The starting design is a 69-residue minibinder whose three helices all rest against its target, a MORN repeat protein from Panacagrimonas.

Target sequence: MNRSPASRPQSKDAVQRVRTRPLAVDRRVRGDDGHMHPVGSVRGDDGRYYPPGYFLGQDGAYHPPGSFLGTDKCYHRHDEVRCSDGVYRHRDQFLGTDGNYHPKYSFLGDDGRYHPAGAYKGFDGKYHPRGSFRGQDGKYHHAGSFLGDDGAYHIAEARRAANGRYVVPADFTDKAKSDRKGVEC

Starting binder: SDEKFNEIVIKVRGKIMKKYNYDKLSDKELSSKILDELYEVKKELTEFDYYYAFYVILQQLKEYKKENQ

The two are predicted to dock like this:
């Protein structure tokens, strides 16, 4: 964003003539919803905009390019494969010695459980995700967590509400018709 | 870097929590929404970090969902 200023202070005239060109470089257009969307975005029947290349599936929902309808009648991403148990999973997941599938690069901890790469054993003897830290309460918290004025740790998204409690603000833009498109998949 | 990875996890997790009533989504639906948001930033991640971010966000949201029932 802040790539505009060259070392030339006369850029305001150039900016005026080049303004349409920087907008074209941003590759966005205004939709019927009044918001800016990437060029080639698809407006669905639900009134929502989807990134370029998304398509309407037979289930009435929009799916990323390369998505396909599996034998389970659900759409799956192009990099998913049907495992022997009939469940579609990312092609790079592997079946662990515990009989469960795990993300690529997962390792078997000394607790007999698989953990994603980067997880570490804390002072509490348990594995925690990379970026976790030990708070002043002696407990491990997710990266970005903060100590509130209530003496408790909260996730990075939380804000203090008028009633004094910490909450994550929500602005649910998903419409009611979307519950029909999520056909038990 | 760790800092960039954590920034992306927080950003995407926050988008999901803000945009969707995620506690009403099935695991499949929640996974799909996470992947949709990660798709927009996948060029900023290695293959390793992309899968790790997806897994971490999914588990953190499922954990937070349980704590706020």
């Amino acid at each position: 964003m802040n790539r505009s200023p060259a070392s030339r202070p006369q850029s305001k005239d150039a900016v005026q003539r080049v303004r349409t060109r920087p907008l074209a470089v941003d590759r966005r257009v205004r939709g019927d919803d009044g918001h800016m969307h990437p060029v080639g975005s698809v407006r669905g029947d639900d009134g929502r905009y989807y990134p370029p290349g998304y398509f309407l599936g037979q289930d009435g929902a929009y799916h990323p390019p390369g998505s396909f309808l599996g034998t389970d009648k659900c759409y799956h991403r192009h990099d998913e494969v049907r495992c022997s148990d009939g469940v579609y999973r990312h092609r790079d997941q592997f079946l662990g010695t515990d009989g469960n599938y795990h993300p690529k690069y997962s390792f078997l901890g000394d607790d007999g459980r698989y953990h994603p790469a980067g997880a570490y054993k804390g002072f509490d003897g348990k594995y925690h995700p990379r970026g976790s830290f030990r708070g002043q309460d002696g407990k491990y918290h997710h990266a970005g967590s903060f100590l509130g004025d209530d003496g408790a740790y909260h996730i990075a998204e939380a804000r203090r509400a008028a009633n004094g409690r910490y909450v994550v603000p929500a602005d649910f833009t998903d419409k009611a018709k979307s519950d029909r498109k999520g056909v038990e998949c | 870097s760790d800092e960039k990875f954590n920034e992306i996890v927080i950003k995407v997790r926050g988008k999901i929590m803000k945009k969707y009533n995620y506690d009403k989504l099935s695991d499949k639906e929640l996974s799909s929404k996470i992947l949709d948001e990660l798709y927009e930033v996948k060029k900023e991640l290695t293959e390793f970090d992309y899968y790790y971010a997806f897994y971490v966000i999914l588990q953190q949201l499922k954990e937070y969902k349980k704590e706020n029932q």

Every structure and outcome described here is a computed prediction, not a laboratory measurement.

On the binder's first helix, Asp2 and Arg13 form salt bridges with target Arg130 and Glu157, while Met17 sits against target Ile155, Glu157 and Val168. The second helix pairs Lys28 with target Glu80 and Asp36 with target Arg77. The third presents a row of aromatic side chains: Phe48, Tyr51, Tyr52, Tyr55 and Tyr64.

Each variant is built from the template, the best design so far, and compared with it. Mutations carry forward only when a variant becomes the new template.

## Variant 1: Phe5 to Tyr

Binder Phe5, on the first helix, has no consistent contact with the target. Changing it to Tyr is expected to enhance affinity, and this variant becomes the template. Tyr5 lies against target Arg130. Aromatic rings pair well with arginine's flat, charged end, so the gain may come from the ring's placement more than from the hydroxyl itself.

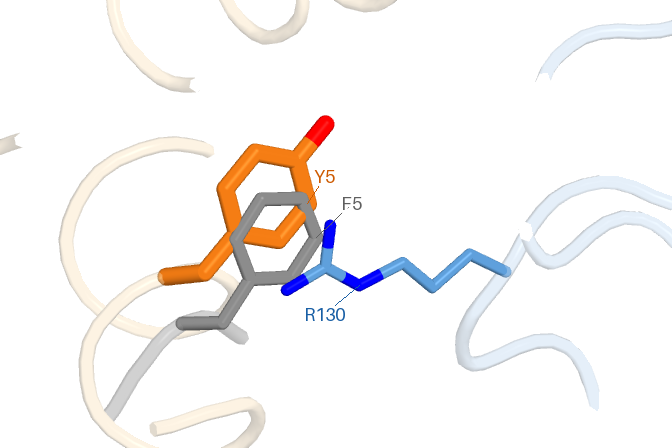
Phe5 to Tyr beside target Arg130, with the old side chain in gray, the new one in orange and target residues in blue. Throughout, dashed lines are the polar contacts of just the one model drawn; the discussion ignores those that don't recur across predictions.

## Variant 2: Lys19 to Asp, Tyr64 to Met

Lys19, ending the binder's first helix, only grazes target Asp171, Phe172 and Asp174, while Tyr64 on its third helix leans on target Ile155. With Asp and Met in their places, predicted binding is far weaker.

No reliable pose emerges, so contacts cannot explain the drop. Repulsion between aspartates and loss of the ring's packing are both plausible.

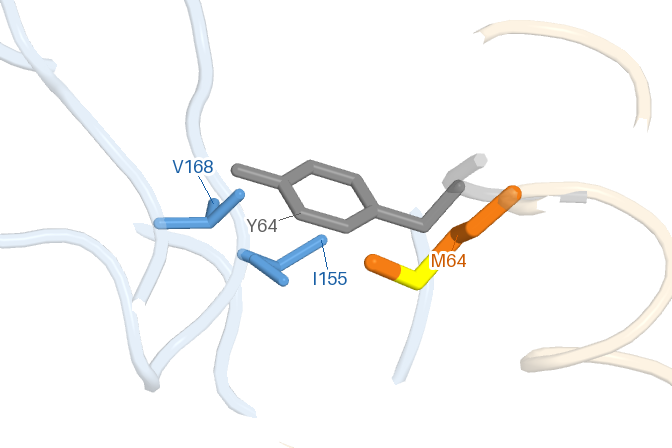
Tyr64 to Met, with target Ile155 and Val168.

## Variant 3: Ile10 to Ala, Tyr20 to Asn

Binder Ile10 meets target Ala156, and Tyr20, in the loop after the first helix, brushes target Arg48 and Phe172. Shrinking both is expected to reduce affinity.

Ala10 hardly reaches target Glu157. Asn20 settles against target Phe172, but binder Asn21 loses that contact. Lost packing at position 10 could be responsible, though neither mutation is tested alone.

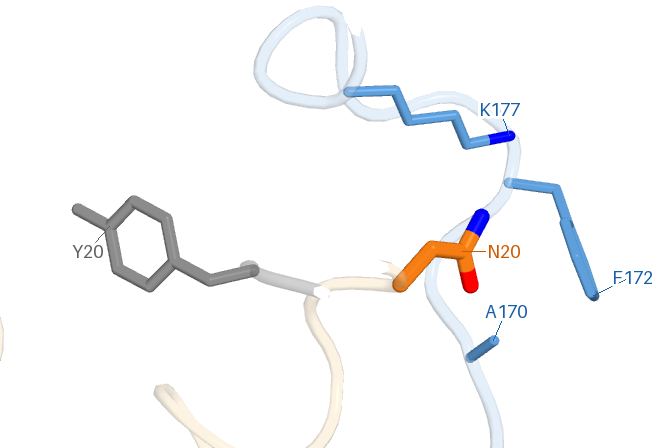
Tyr20 to Asn near target Ala170, Phe172 and Lys177, with the old binder overlaid on the new pose.

## Variant 4: Phe48 to Lys

On the binder's third helix, Phe48 rests on target Tyr105. Predicted binding is stronger with Lys, which joins the template.

Lys48 still lies against that tyrosine, as its long carbon chain allows, but the binder shifts. Its Lys28 gains a salt bridge to target Glu80 and its Lys18 a backbone hydrogen bond to target Thr173, while its Tyr52 leaves target Pro116. The benefit may lie in this reseating.

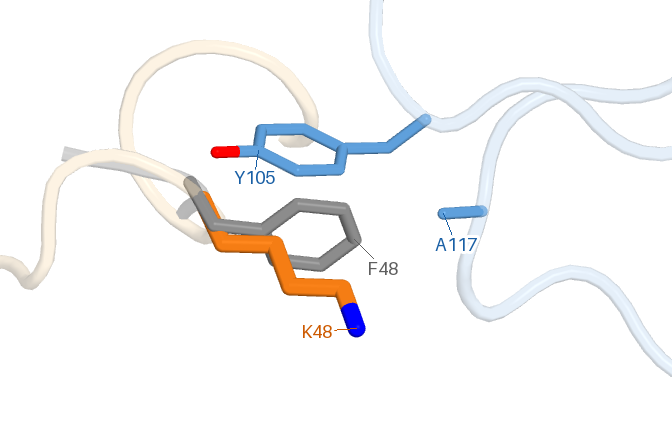
Phe48 to Lys near target Tyr105 and Ala117, with the old binder overlaid on the new pose.

## Variant 5: Arg13 to Tyr, Gln59 to Val

Binder Arg13 forms a salt bridge with target Glu157, and Gln59 on the third helix skims target Pro129. Together, the mutations weaken predicted binding.

Tyr13 lies against target Ile155, and Val59 remains as marginal as the glutamine. The missing charge pair is the likelier cause, although binder Tyr55 also loses a hydrogen bond to target Gln93.

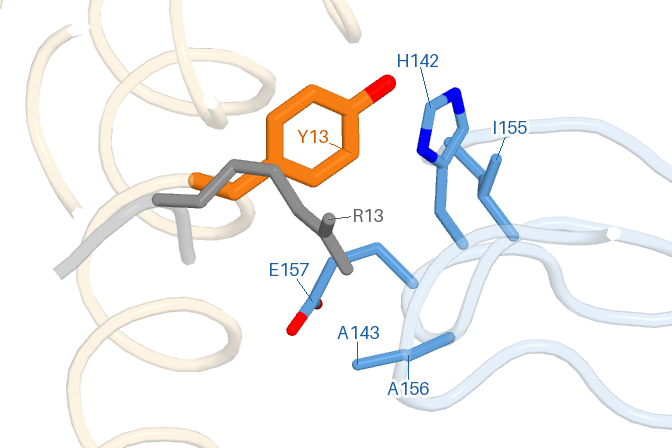
Arg13 to Tyr, with target residues including Ile155, Ala156 and Glu157.

## Variant 6: Lys19 to Met

Binder Lys19 now shares a backbone hydrogen bond with target Asp174. Met leaves predicted binding about the same, so the template stands. Met19 only brushes target Phe172, and binder Lys18 switches its backbone bond from target Thr173 to Asp171. This target loop seems to accept several arrangements.

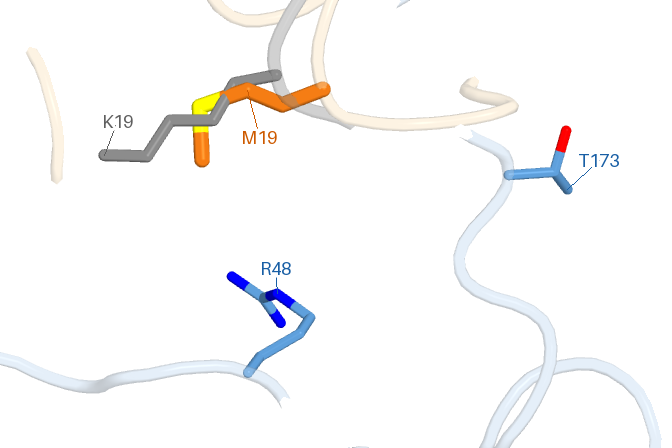
Lys19 to Met, with target Arg48 and Thr173.

## Variant 7: Asp36 to Glu

From the binder's second helix, Asp36 makes a hydrogen bond to target Tyr54 and a salt bridge to target Arg77. Lengthening it to Glu has little effect on expected affinity. Glu36 keeps neither bond, so they may be dispensable, or offset by a new hydrogen bond from binder Lys28 to the backbone of target Tyr75.

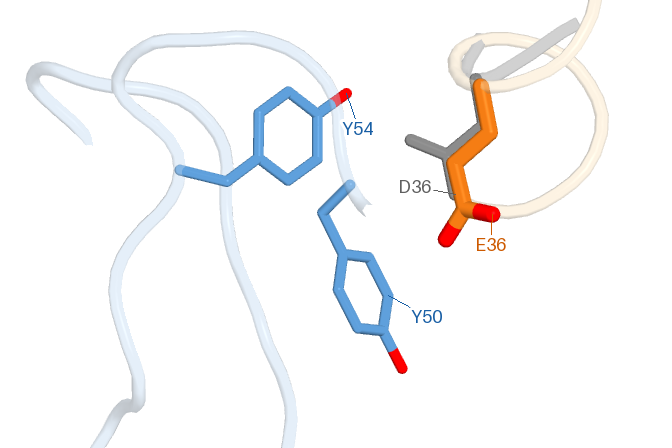
Asp36 to Glu near target Tyr50 and Tyr54, with the old binder overlaid on the new pose.

## Variant 8: Met17 to Gly

Binder Met17 covers target Ile155, Glu157 and Val168. Removing its side chain is expected to reduce affinity. Gly17 merely grazes target Pro169 and Ala170, and binder Lys18 and Lys19 lose backbone bonds to the target. Glycine probably leaves a greasy patch uncovered and may also loosen the helix.

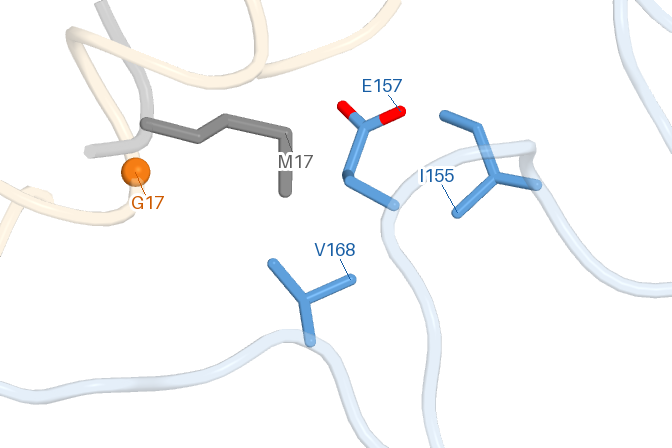
Met17 to Gly, with target Ile155, Glu157 and Val168.

## Variant 9: Tyr51 to Lys

Tyr51, on the binder's third helix, hydrogen-bonds to target His90 and Asp92 and presses against target His90 and Lys104. With Lys here, predicted binding is weaker. Lys51 makes a salt bridge to target Asp92, but that apparently cannot replace the ring's combination of packing and hydrogen bonding.

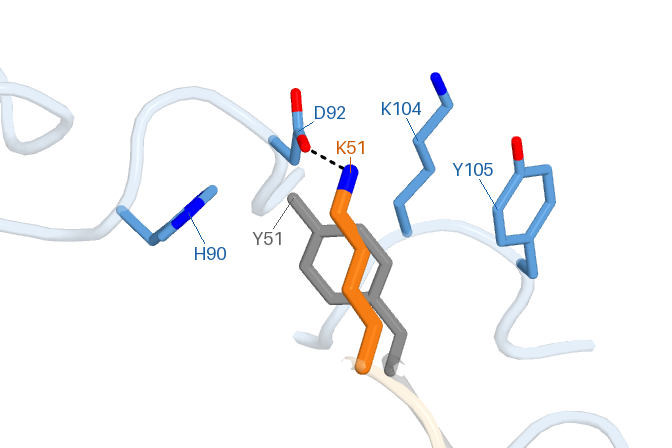
Tyr51 to Lys, with target His90, Asp92, Lys104 and Tyr105.

## Variant 10: Tyr52 to Phe

Next along the binder, Tyr52 touches target Ala117 and Arg130. Expected affinity hardly moves when it loses its hydroxyl. Phe52 sits against target Ala117 and Tyr105, which suggests that the hydroxyl contributes little.

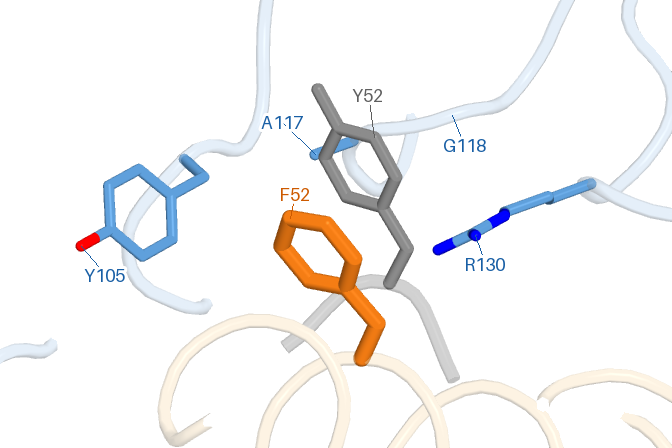
Tyr52 to Phe, with target Tyr105, Ala117, Gly118 and Arg130.

## Variant 11: Leu35 to Tyr, Tyr52 to Ala

Binder Leu35, on the second helix against target Arg77, gains a ring, while Tyr52, against target Ala117 and Arg130, loses one. The pair is expected to enhance affinity, and both enter the template.

Tyr35 reaches target His90, and Ala52 still meets target Ala117. The pose shifts, letting binder Glu47 hydrogen-bond to target Tyr105. The smaller residue may give the third helix room to settle, but the credit belongs to the pair.

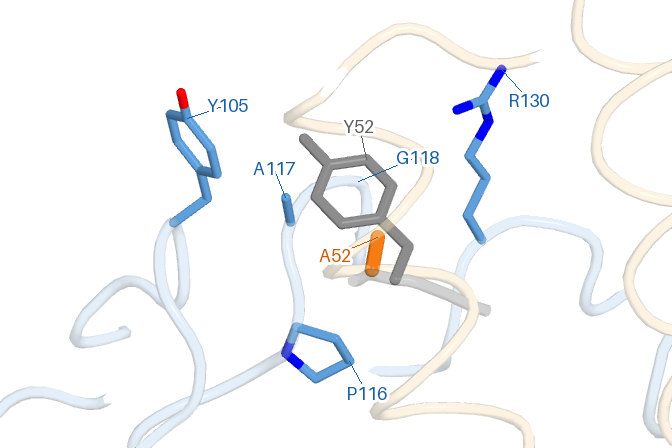
Tyr52 to Ala, with target residues including Tyr105, Ala117 and Arg130.

## Variant 12: Tyr39 to Phe

Tyr39, on the binder's second helix, makes no lasting contact with the target. Predicted binding is essentially unchanged with Phe. The new ring makes none either, as befits a position outside the interface.

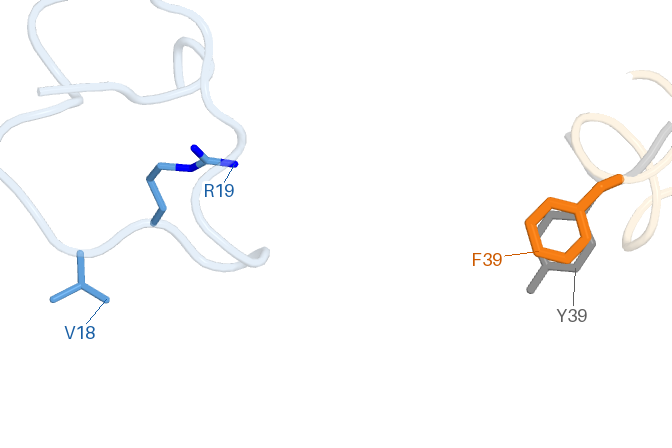
Tyr39 to Phe, with target Val18 and Arg19.

## Variant 13: Tyr51 to Arg

Binder Tyr51 now hydrogen-bonds to target Asp92 and nestles against target Lys104 and Tyr105. Arg gives about the same expected affinity, so Tyr stays.

Arg51 forms a salt bridge with target Asp92, hydrogen-bonds to target His90 and lies against target Tyr105. Its flat end may imitate tyrosine's blend of surface and polarity better than lysine does, although the two are tried on different templates.

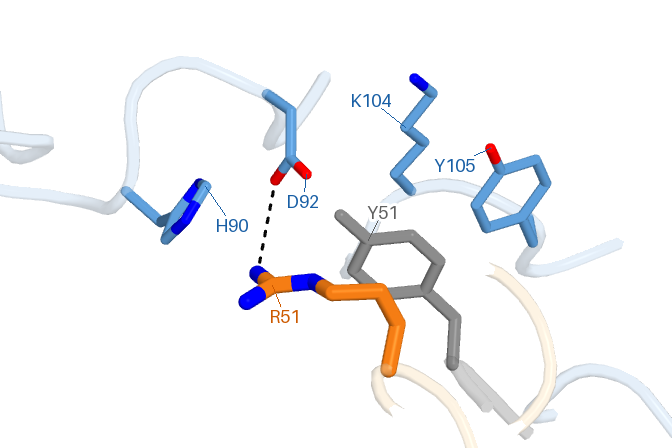
Tyr51 to Arg, with target His90, Asp92, Lys104 and Tyr105.

## Variant 14: Tyr5 to Phe, Glu63 to Asp

Binder Tyr5 rests on target Arg130, and Glu63 on the third helix hydrogen-bonds to target His142. The two mutations leave predicted binding level.

The shorter Asp63 scarcely reaches the histidine, while Phe5 holds the arginine contact it lacks in the starting design. In this template, the ring alone seems sufficient.

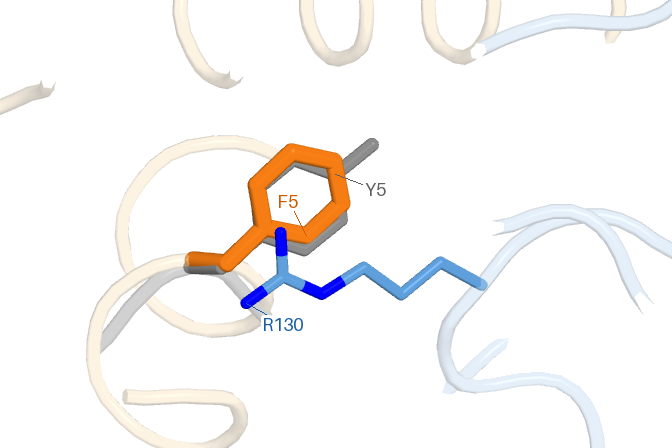
Tyr5 to Phe, with target Arg130.

## Variant 15: Asp2 to Gln

Near the binder's N-terminus, Asp2 forms a salt bridge with target Arg130. Neutral Gln makes no appreciable difference to expected affinity. It hydrogen-bonds to the same arginine, so a polar partner may be enough here.

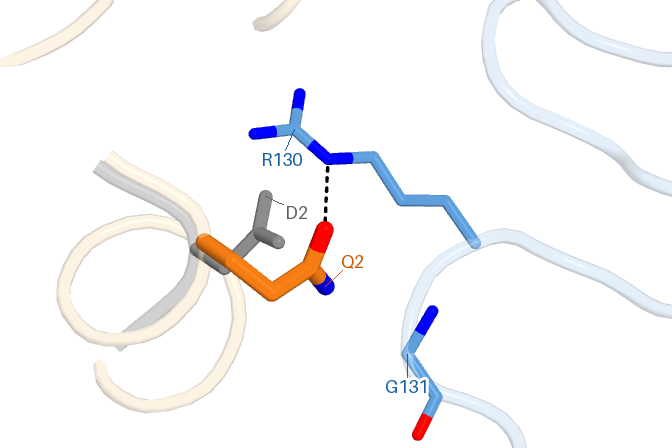
Asp2 to Gln, with target Arg130 and Gly131.

## Variant 16: Ile10 to Asn, Asp49 to Glu

Binder Ile10 touches target Ala143 and Ala156, and Asp49 on the third helix pairs with target Arg130. Predicted binding is stronger with both mutations, making this the template.

Asn10 hydrogen-bonds to the backbone of target Ala143, which an Ile or Ala side chain cannot do. Glu49 keeps the salt bridge and also lies along the arginine. Either or both could explain the gain.

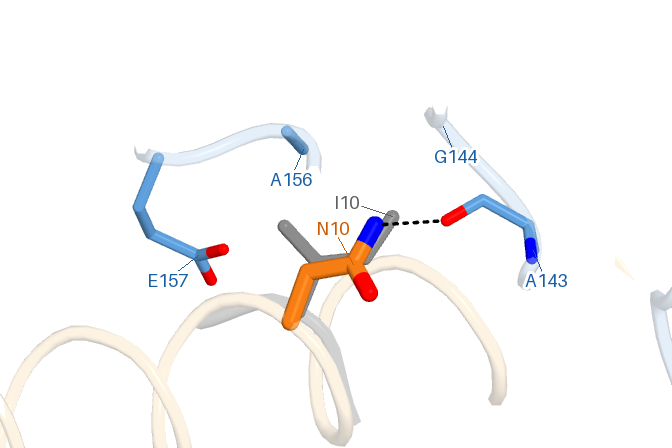
Ile10 to Asn, with target Ala143, Gly144, Ala156 and Glu157.

## Variant 17: Lys48 to Phe, Glu49 to Asp

Binder Lys48 touches target Tyr105, and Glu49 engages target Arg130. Restoring both starting residues is expected to reduce affinity.

Phe48 spreads across target Tyr105, Ala117 and Gly118, while Asp49 keeps only the salt bridge. The binder shifts, separating its Phe54 from target Pro103 and breaking the bond from its Tyr55 to the backbone of target Tyr114. Taken with variant 4, this suggests that a ring at position 48 seats the helix less well.

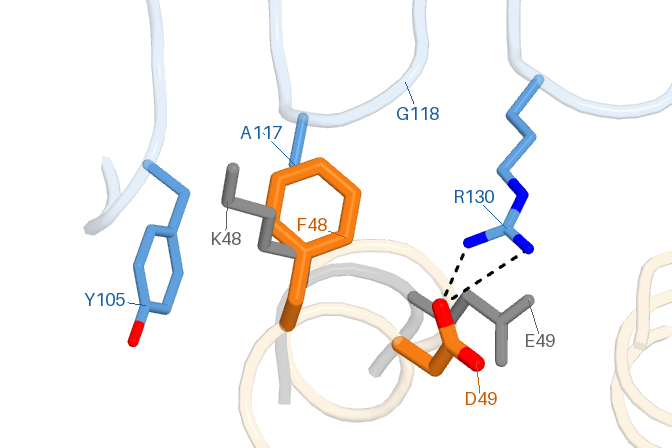
Lys48 to Phe and Glu49 to Asp, with target Tyr105, Ala117, Gly118 and Arg130.

## Variant 18: Glu29 to Asp, Tyr55 to Leu

Glu29, on the binder's second helix, grazes target Lys177. Binder Tyr55 covers target Pro103, Ser106, His115 and Pro116 and bonds to the backbone of target Tyr114. Predicted binding holds about steady with both replaced, and the template stays.

Asp29 has no regular partner, while Leu55 still touches both prolines. Covering those nonpolar rings may be the main job of position 55.

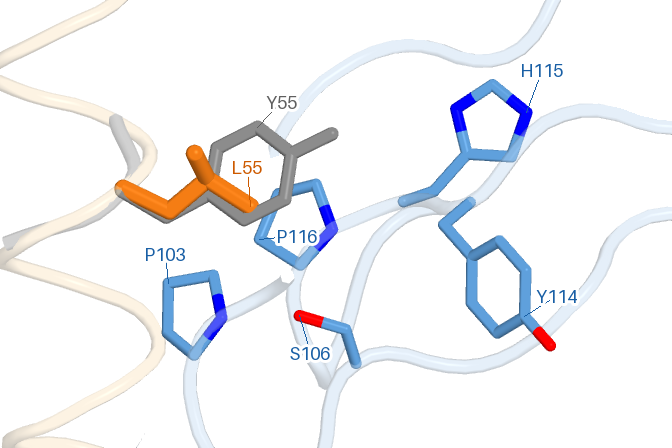
Tyr55 to Leu, with target Pro103, Ser106, Tyr114, His115 and Pro116.

## What this target wants

The best design is variant 16, with a confidently modelled interface and far stronger predicted binding than the start. It carries Phe5 to Tyr, Ile10 to Asn, Leu35 to Tyr, Phe48 to Lys, Asp49 to Glu and Tyr52 to Ala.

Final binder: SDEKYNEIVNKVRGKIMKKYNYDKLSDKELSSKIYDELYEVKKELTEKEYYAAFYVILQQLKEYKKENQ

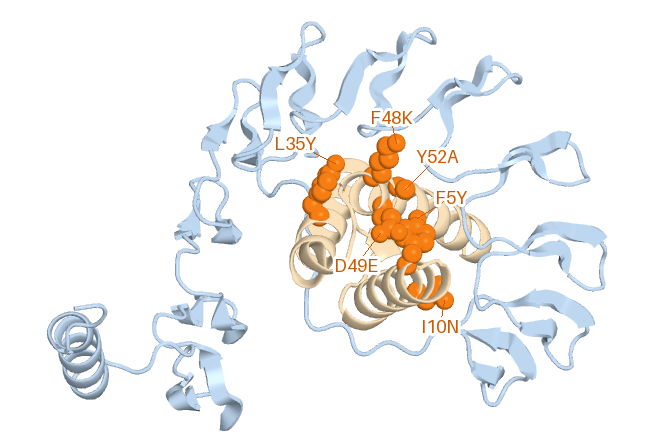
The final complex, with the target in pale blue, the binder in pale orange and side chains that differ from the start as orange spheres.

On the binder's first helix, the predictions favor a ring at position 5 against target Arg130 and a substantial nonpolar side chain at 17 over target Ile155 and Val168. Paired mutations also point to Arg13 opposite target Glu157, and to Asn10 bonding to the backbone of target Ala143.

On the third helix, they favor Lys over Phe at 48, beside target Tyr105, and a flat hydrogen-bond donor, Tyr or Arg, at 51, facing target His90 and Asp92. Either Tyr or Leu at 55 appears adequate over target Pro103 and Pro116. Binder Ala52 is favored together with Tyr35, and Glu49 together with Asn10.

The predictions argue against Gly at binder position 17, Lys at 51, Ala10 combined with Asn20, and above all Asp19 combined with Met64. They tolerate conservative changes at 2, 36 and 39. Overall, they favor side chains that let the whole binder sit well, even when a bulkier one would touch more of the target.